Designing a minibinder against an archaeal adenylyl-sulfate kinase

The target is adenylyl-sulfate kinase from Archaea.

Target sequence: MMIILIAGLPASGKSTIATTLARKFKATVLRTDLIRKQLFDNPTYSNEEKLLVYKVTFLIVEYLAKSGITVILDGTFYKMNLRQKAYEVGRNTGTKVFVIECSAPETVIRERMERRKLRSSLSDANFEVYKKIEKKFEPIRRAHIVLDTSRSVRENIREIMKRIPH

Starting binder sequence: SDDDEEDDEEFERLKERIRERLRKRGGDDDEEKAERLIAKLEEVFAILKEERRSGENPGAIKFHLRPLKILVNMI

Computed backbone of the complex, before any changes:
Amino acid sequence: MMIILIAGLPASGKSTIATTLARKFKATVLRTDLIRKQLFDNPTYSNEEKLLVYKVTFLIVEYLAKSGITVILDGTFYKMNLRQKAYEVGRNTGTKVFVIECSAPETVIRERMERRKLRSSLSDANFEVYKKIEKKFEPIRRAHIVLDTSRSVRENIREIMKRIPH
Amino acid sequence: SDDDEEDDEEFERLKERIRERLRKRGGDDDEEKAERLIAKLEEVFAILKEERRSGENPGAIKFHLRPLKILVNMI
């Protein structure tokens, strides 16, 4: 039983990795974007809203980890203090924490965003958000697993399984 | 009070939904994990009920019910 934090920029392949790992580990996936939608009918993405989303997320992580349920956190986690919260919860629950950073070449990111959108104007706005978050993304300095999600899911899962107990 | 009773009834319903969701998951240990989660939640809510009775943190139970609903939906 463990806590797995998956971090990375938008369209970096986090959700595919999270879903695949959840099946292997019988884990519960907590997506911060889904938690936000359950907390707020009309999300504004204000700083106050973000704070509440993460507070609720880590409260849920603590309950699940104390119960022996493996948890996968799927979010951008671009700030170091948010990633530090995962380690704090791990210490408080006696649970090991593993961090996986998902990345992909920028051209692959653009292609993924275009496929996900029905209109080109929405694709442009989403890439602007990507660039803004990229500028704000604080480097992950503690030991962690780095994936290139332009490689196959099978290759990336093999790399994870070398480094995480199973 | 009527609000307090409704909140307590909702907590009971959510505990049963936890059992149901983890049973559906089909893991060998999932019933034990469900009872461990429920026991932890009961410990937390017992403290919150005592604070409600004493007048401290009068909305704390209602505040904690929402994350619990989200937890049930995610498991």

Every structure and every effect on binding described here is a computed prediction, not a measurement.

1. What does M74L, near the end of the binder's third helix, do? Prediction: binding is essentially unchanged. M74 rests against the target's L30 and L34, while the shorter, branched leucine reaches only L30. This hydrophobic patch seems to tolerate a different nonpolar shape. The starting design stays in place.

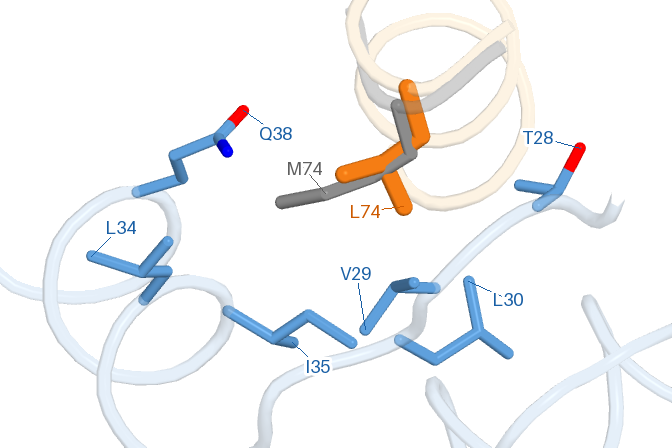
M74L is shown with the old side chain in gray, the new one in orange, and target residues T28, V29, L30, L34, I35 and Q38 in blue. In every panel, a dashed line is a polar contact in that particular model; only those that persist from model to model count as bonds in the text.

2. What about V72I, on the same helix? Prediction: the substitution strengthens binding. Neither side chain makes a lasting contact with the target, so the effect appears indirect. Elsewhere, binder F63 now meets target L52 and K55, and binder L68 meets target Y63, although binder R25 loses its hydrogen bond to the backbone of target K26. The extra carbon may alter how helix 3 sits. This variant becomes the best design so far.

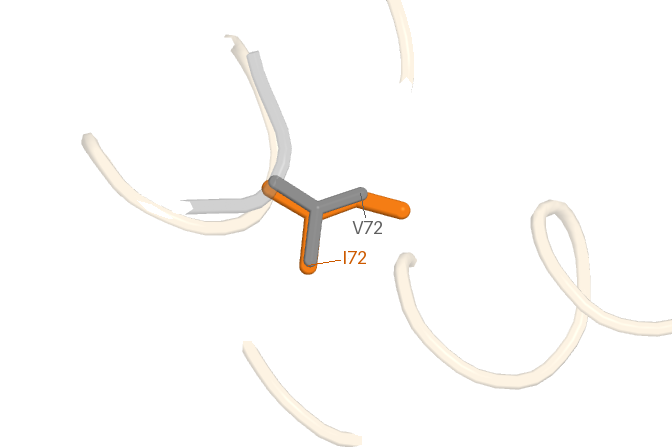
V72I is shown with no target residue near enough to draw.

3. How do L22F, L37I, F63Y and R66D fare together? Prediction: the variant comes out far behind the best design so far, with no reliable placement on the target. Before the change, binder L22 touches target I69, L37 touches target Y63, and F63 lies against target L52 and K55. Binder R66 hydrogen-bonds to the backbone of target Q38 and L39. Aspartate cannot donate such bonds, but any of the four substitutions could be responsible, and none is kept.

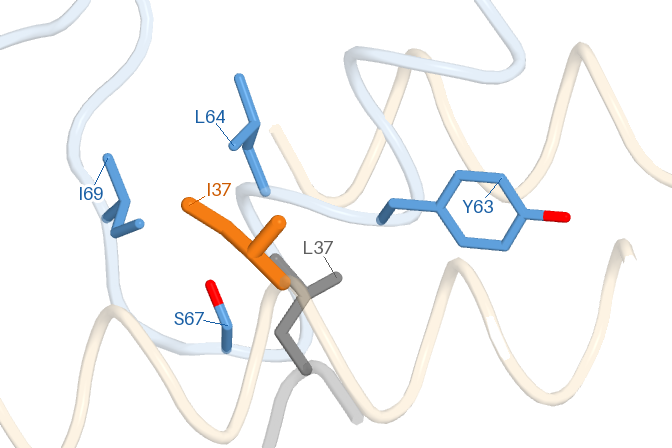
L37I is overlaid on the earlier design's pose, beside target Y63, L64, S67 and I69.

4. What happens when K33E and R66E reverse two charges? Prediction: the pair is computed to be highly unfavorable and is dropped. Binder K33 normally lies against the target's loop residues G68 and I69, and R66 against target L39. Glutamate is shorter and may cover these uncharged surfaces poorly, but the variant yields no trustworthy complex in which to check.

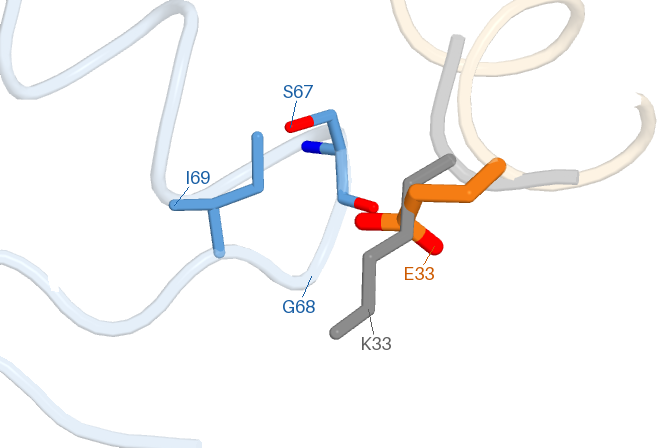
K33E is superimposed on the earlier design's pose, with target S67, G68 and I69.

5. What does I75Y do at the binder's C-terminus? Prediction: it greatly weakens binding. I75 contacts target T28 in the best design so far, whereas the tyrosine variant has no dependable bound position. A bulky ring with a polar tip may fit poorly where a compact aliphatic side chain sits. Isoleucine stays.

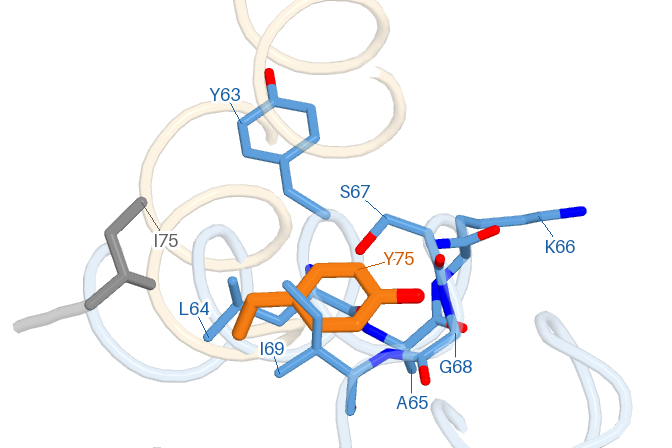
I75Y is laid onto the earlier design's pose, near target Y63, L64, A65, K66, S67, G68 and I69.

6. How does the combination of L37H and P67L perform? Prediction: it is strongly disfavored by the calculation. Binder L37 leans on target Y63, and P67 nestles against target V56 and L59. After the change, the binder's placement is uncertain. Histidine adds polarity to a nonpolar contact and leucine needs more room than proline, so either could be the trouble. Both are discarded.

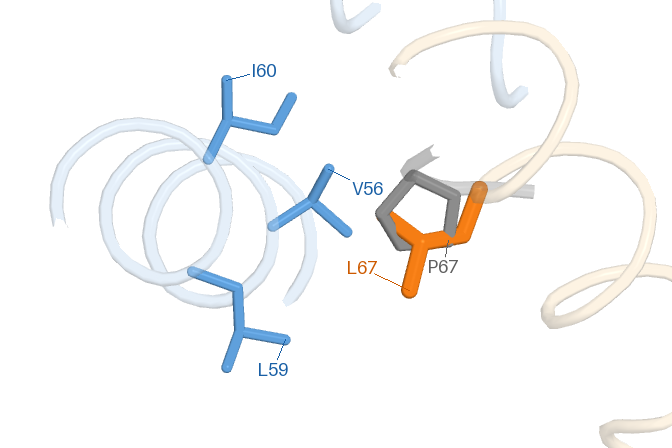
P67L appears with target V56, L59 and I60.

7. What follows from K33R with R66Q? Prediction: binding is sharply diminished, and the pair is set aside. Arginine preserves the charge beside target G68 and I69, while glutamine offers a shorter, neutral hydrogen-bond donor to the backbone of target Q38 and L39. These look like mild changes, yet no convincing complex emerges, and the contacts do not reveal why.

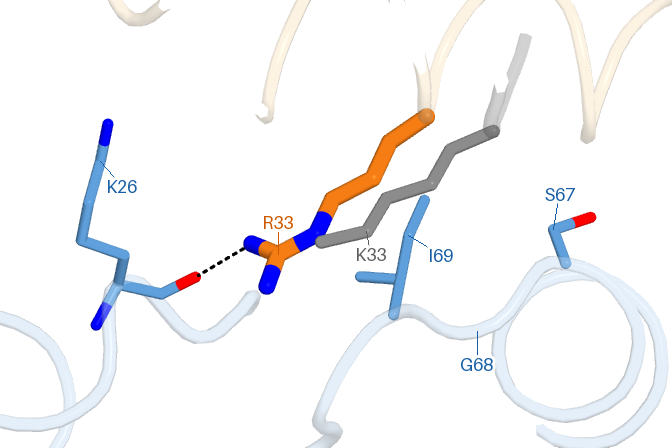
K33R is drawn beside target K26, S67, G68 and I69.

8. What is the effect of V44G in helix 2? Prediction: the variant comes out behind. Both valine and glycine only graze target Y63. Farther away, binder F63 and L68 lose the target contacts that arrived with V72I, although R25 regains its bond to target K26 and L37 picks up target S67. Glycine may loosen helix 2 and its support for helix 3, so the valine could matter mainly to the fold. V44 is retained.

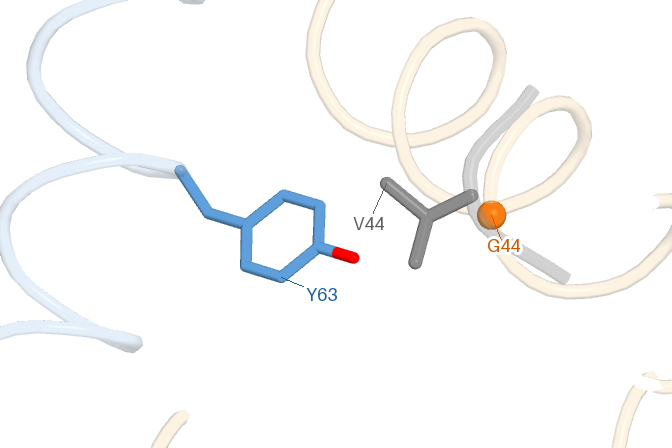
V44G is shown next to target Y63.

9. What does H64F do on its own? Prediction: it is computed to be very unfavorable. Binder H64 only brushes target L59 and Y63. Phenylalanine would seem a natural partner for those side chains, but the variant cannot be placed with confidence, and the contacts offer no explanation. The best design so far still carries only V72I.

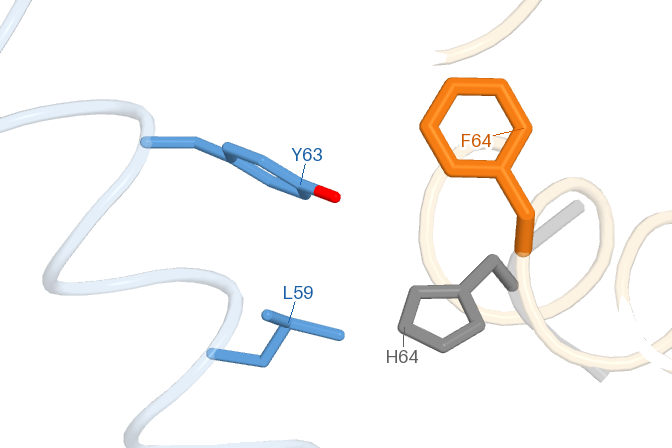
H64F appears alongside target L59 and Y63.

10. What about R36Y, L41K, I70F and L71F at once? Prediction: the set weakens binding severely and is not carried forward. Binder I70 ordinarily fits among target I35, Q38, L39 and I60, and L71 among target I60, Y63 and L64. Two rings could overcrowd this surface. Meanwhile, L41K puts a charge beside target Y63, and R36Y removes the arginine that bonds to the backbone of target S67. With no credible bound structure, these possibilities cannot be separated.

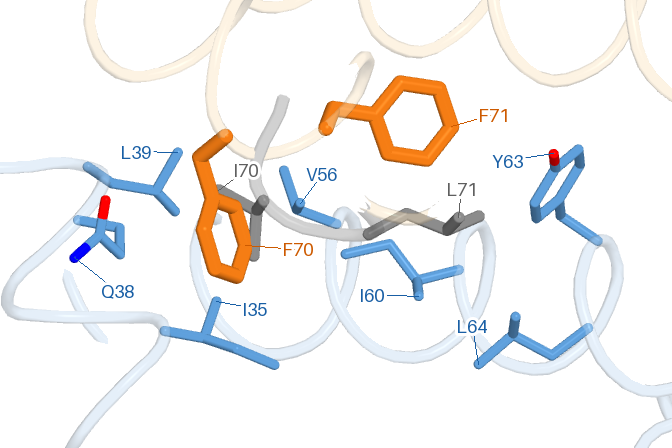
I70F and L71F are shown among target I35, Q38, L39, V56, I60, Y63 and L64.

11. How does H64F fare when paired with K40Y? Prediction: the pair boosts binding. Where binder K40 contacts just target Y63, Y40 lies against target Y63 and K66 and hydrogen-bonds to target E62. Binder F64 also settles against target Y63, which histidine only skimmed. Elsewhere, binder R25 recovers its bond to target K26, and L37 meets target S67. Since H64F alone fares badly, tyrosine's combination of ring and hydroxyl probably makes the difference, though K40Y is not tested alone. Both substitutions join the best design so far.

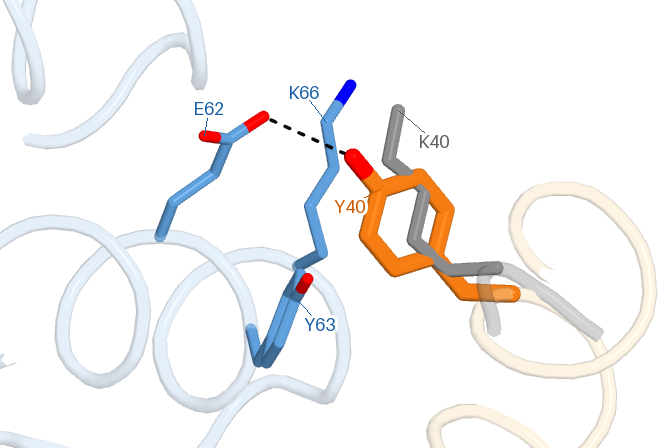
K40Y is drawn with target E62, Y63 and K66.

12. What comes of D2S, I61V, R66K and P67T together? Prediction: the variant is strongly favored by the calculation and becomes the best design so far. Binder positions 2 and 61 have no persistent target contact before or after. Lysine at binder position 66 gives up arginine's backbone hydrogen bonds and only grazes target Q38 and L39. Binder T67 contacts target I60, where proline touched V56 and L59. New packing also appears between binder Y40 and target E62, F63 and target L59, and I75 and target L64. Replacing a proline within helix 3 may let the helix seat better, but P67T cannot be given the credit alone.

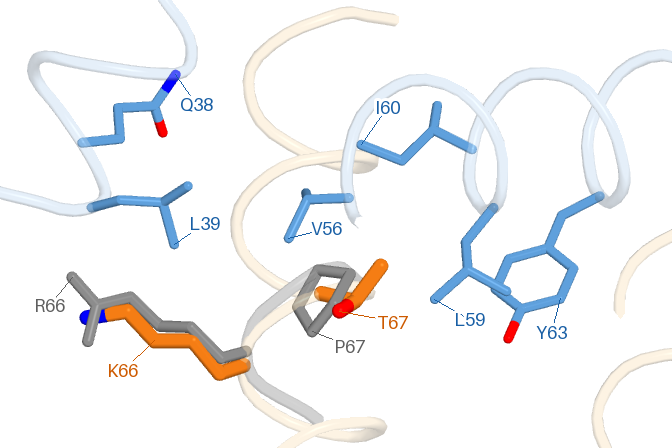
P67T and R66K appear with target Q38, L39, V56, L59, I60 and Y63.

13. How does the design respond to R25M, Y40A, F63E and M74R? Prediction: binding is greatly diminished. The side chains that hydrogen-bond to target K26 and E62 are both removed. Charges also replace binder F63, which covers target L52, K55, V56 and L59, and M74, which covers target L30, L34 and I35. Burying charge on these mostly hydrophobic patches is likely costly, though no reliable complex is available to apportion the blame. All four are rejected.

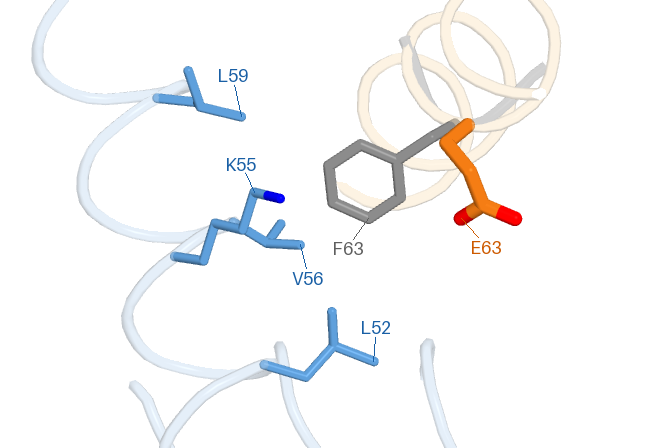
F63E is overlaid on the earlier design's pose, facing target L52, K55, V56 and L59.

14. What do G59D, F64H, K66R and I75V do as a group? Prediction: the variant falls far behind and is not kept. Binder position 59 has no steady target contact either way. H64 touches target L59 in place of Y63, R66 rests on target L39, and the shorter V75 loses hold of target L64. Despite a few new contacts elsewhere, binder Y40 loses its hydrogen bond and packing with target E62, and L22 parts from target I69. The scattered losses suggest a shift across the interface, with no single cause isolated.

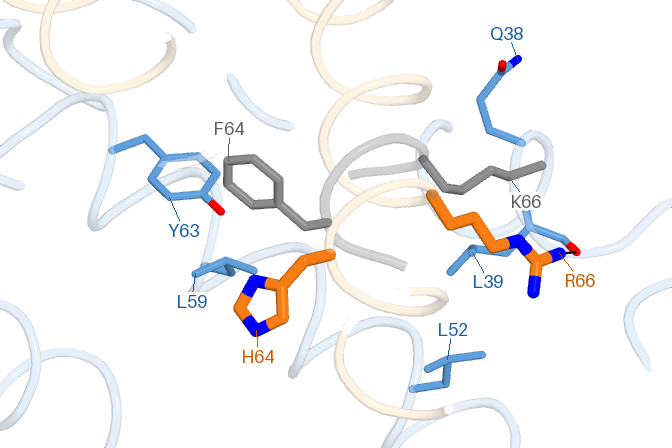
F64H and K66R are shown with target Q38, L39, L52, L59 and Y63.

15. And the binder's K66R by itself? Prediction: it comes out about level with the best design so far. Arginine lies against target L39 and hydrogen-bonds to its backbone, while binder R25 makes additional contact with target K26. More contacts evidently need not mean stronger predicted binding. The result also suggests that the large shifts in variants 12 and 14 owe more to their other substitutions. Lysine stays.

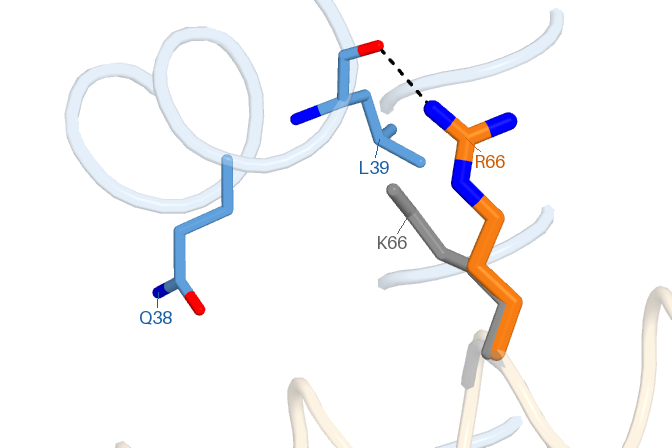
K66R is drawn beside target Q38 and L39.

16. What happens with K66M and M74V? Prediction: the pair is computed to be roughly neutral and is not adopted. Binder M66 rests on target L39, which lysine scarcely reaches. V74 keeps methionine's contact with target L30 but trades L34 and I35 for T28. Unless two effects cancel, both positions have some latitude, and binder position 66 does not need a positive charge in this design.

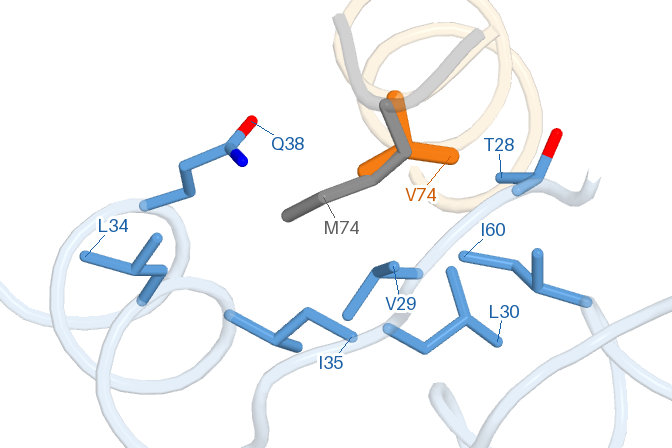
M74V appears among target T28, V29, L30, L34, I35, Q38 and I60.

17. What does I75R do? Prediction: it weakens binding by a wide margin. Binder I75 sits against target L64, whereas arginine leaves that contact and only brushes target V29. Binder I70 gains a contact with target V56, apparently too little to compensate. As with tyrosine, and possibly valine, the likely problem is losing isoleucine's particular size and nonpolar shape. I75 is kept.

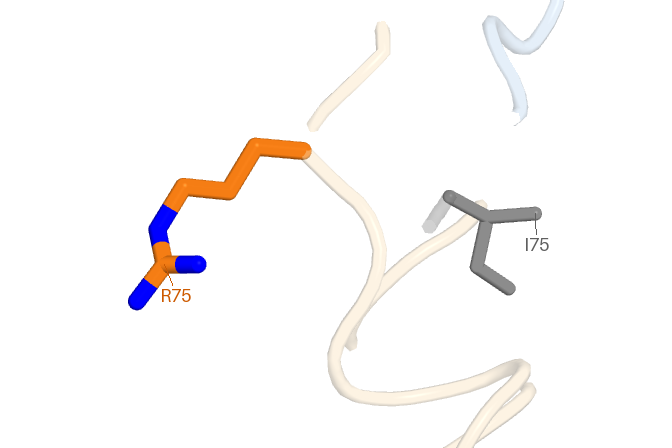
I75R is shown with the old binder laid onto the new pose and no target residue close enough to draw.

The best design overall is variant 12, which carries D2S, K40Y, I61V, H64F, R66K, P67T and V72I. It comes out far ahead of the start in the prediction, and its interface is modelled with confidence.

Final binder sequence: SSDDEEDDEEFERLKERIRERLRKRGGDDDEEKAERLIAYLEEVFAILKEERRSGENPGAVKFFLKTLKILINMI

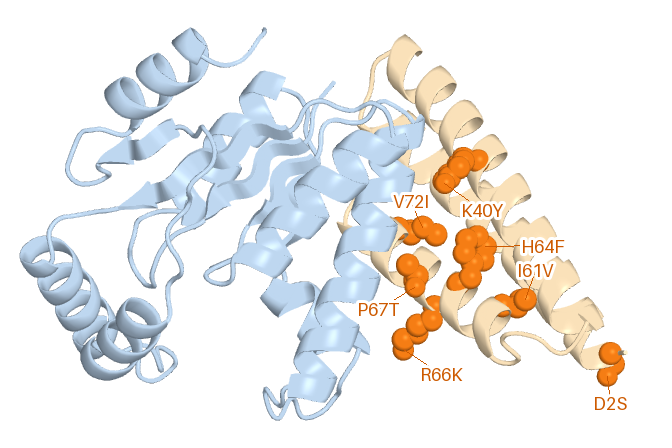
The whole final complex shows the target in pale blue, the binder in pale orange, and the side chains that differ from the start as orange spheres.

What does this target want from a binder? The predictions favor a largely nonpolar helix laid across its hydrophobic surface. Binder F63 covers target L52, K55, V56 and L59, while the aliphatic I70 and L71 flank target I60, with the small T67 alongside. Target Y63 is a hub, surrounded by binder L37, Y40, L41, F64, L68 and L71. Phenylalanine at binder position 64 is favored only in company with Y40, which also bonds to target E62. Isoleucine is preferred at position 75, and also over valine at position 72, which has no steady target contact.

Polar contacts complete the modelled interface: binder R25 and R36 bond to the backbone of target K26 and S67, respectively, and N73 to target Q38. Binder position 74 accepts methionine, leucine or valine, and position 66 accepts lysine, arginine or methionine, in the designs where they are tried.

The calculations disfavor glycine at binder position 44 and tyrosine or arginine at 75. More tentatively, because the evidence comes from combined substitutions, they argue against new charges on the hydrophobic face, aromatic rings at 70 and 71, and aspartate, glutamate or glutamine at 66.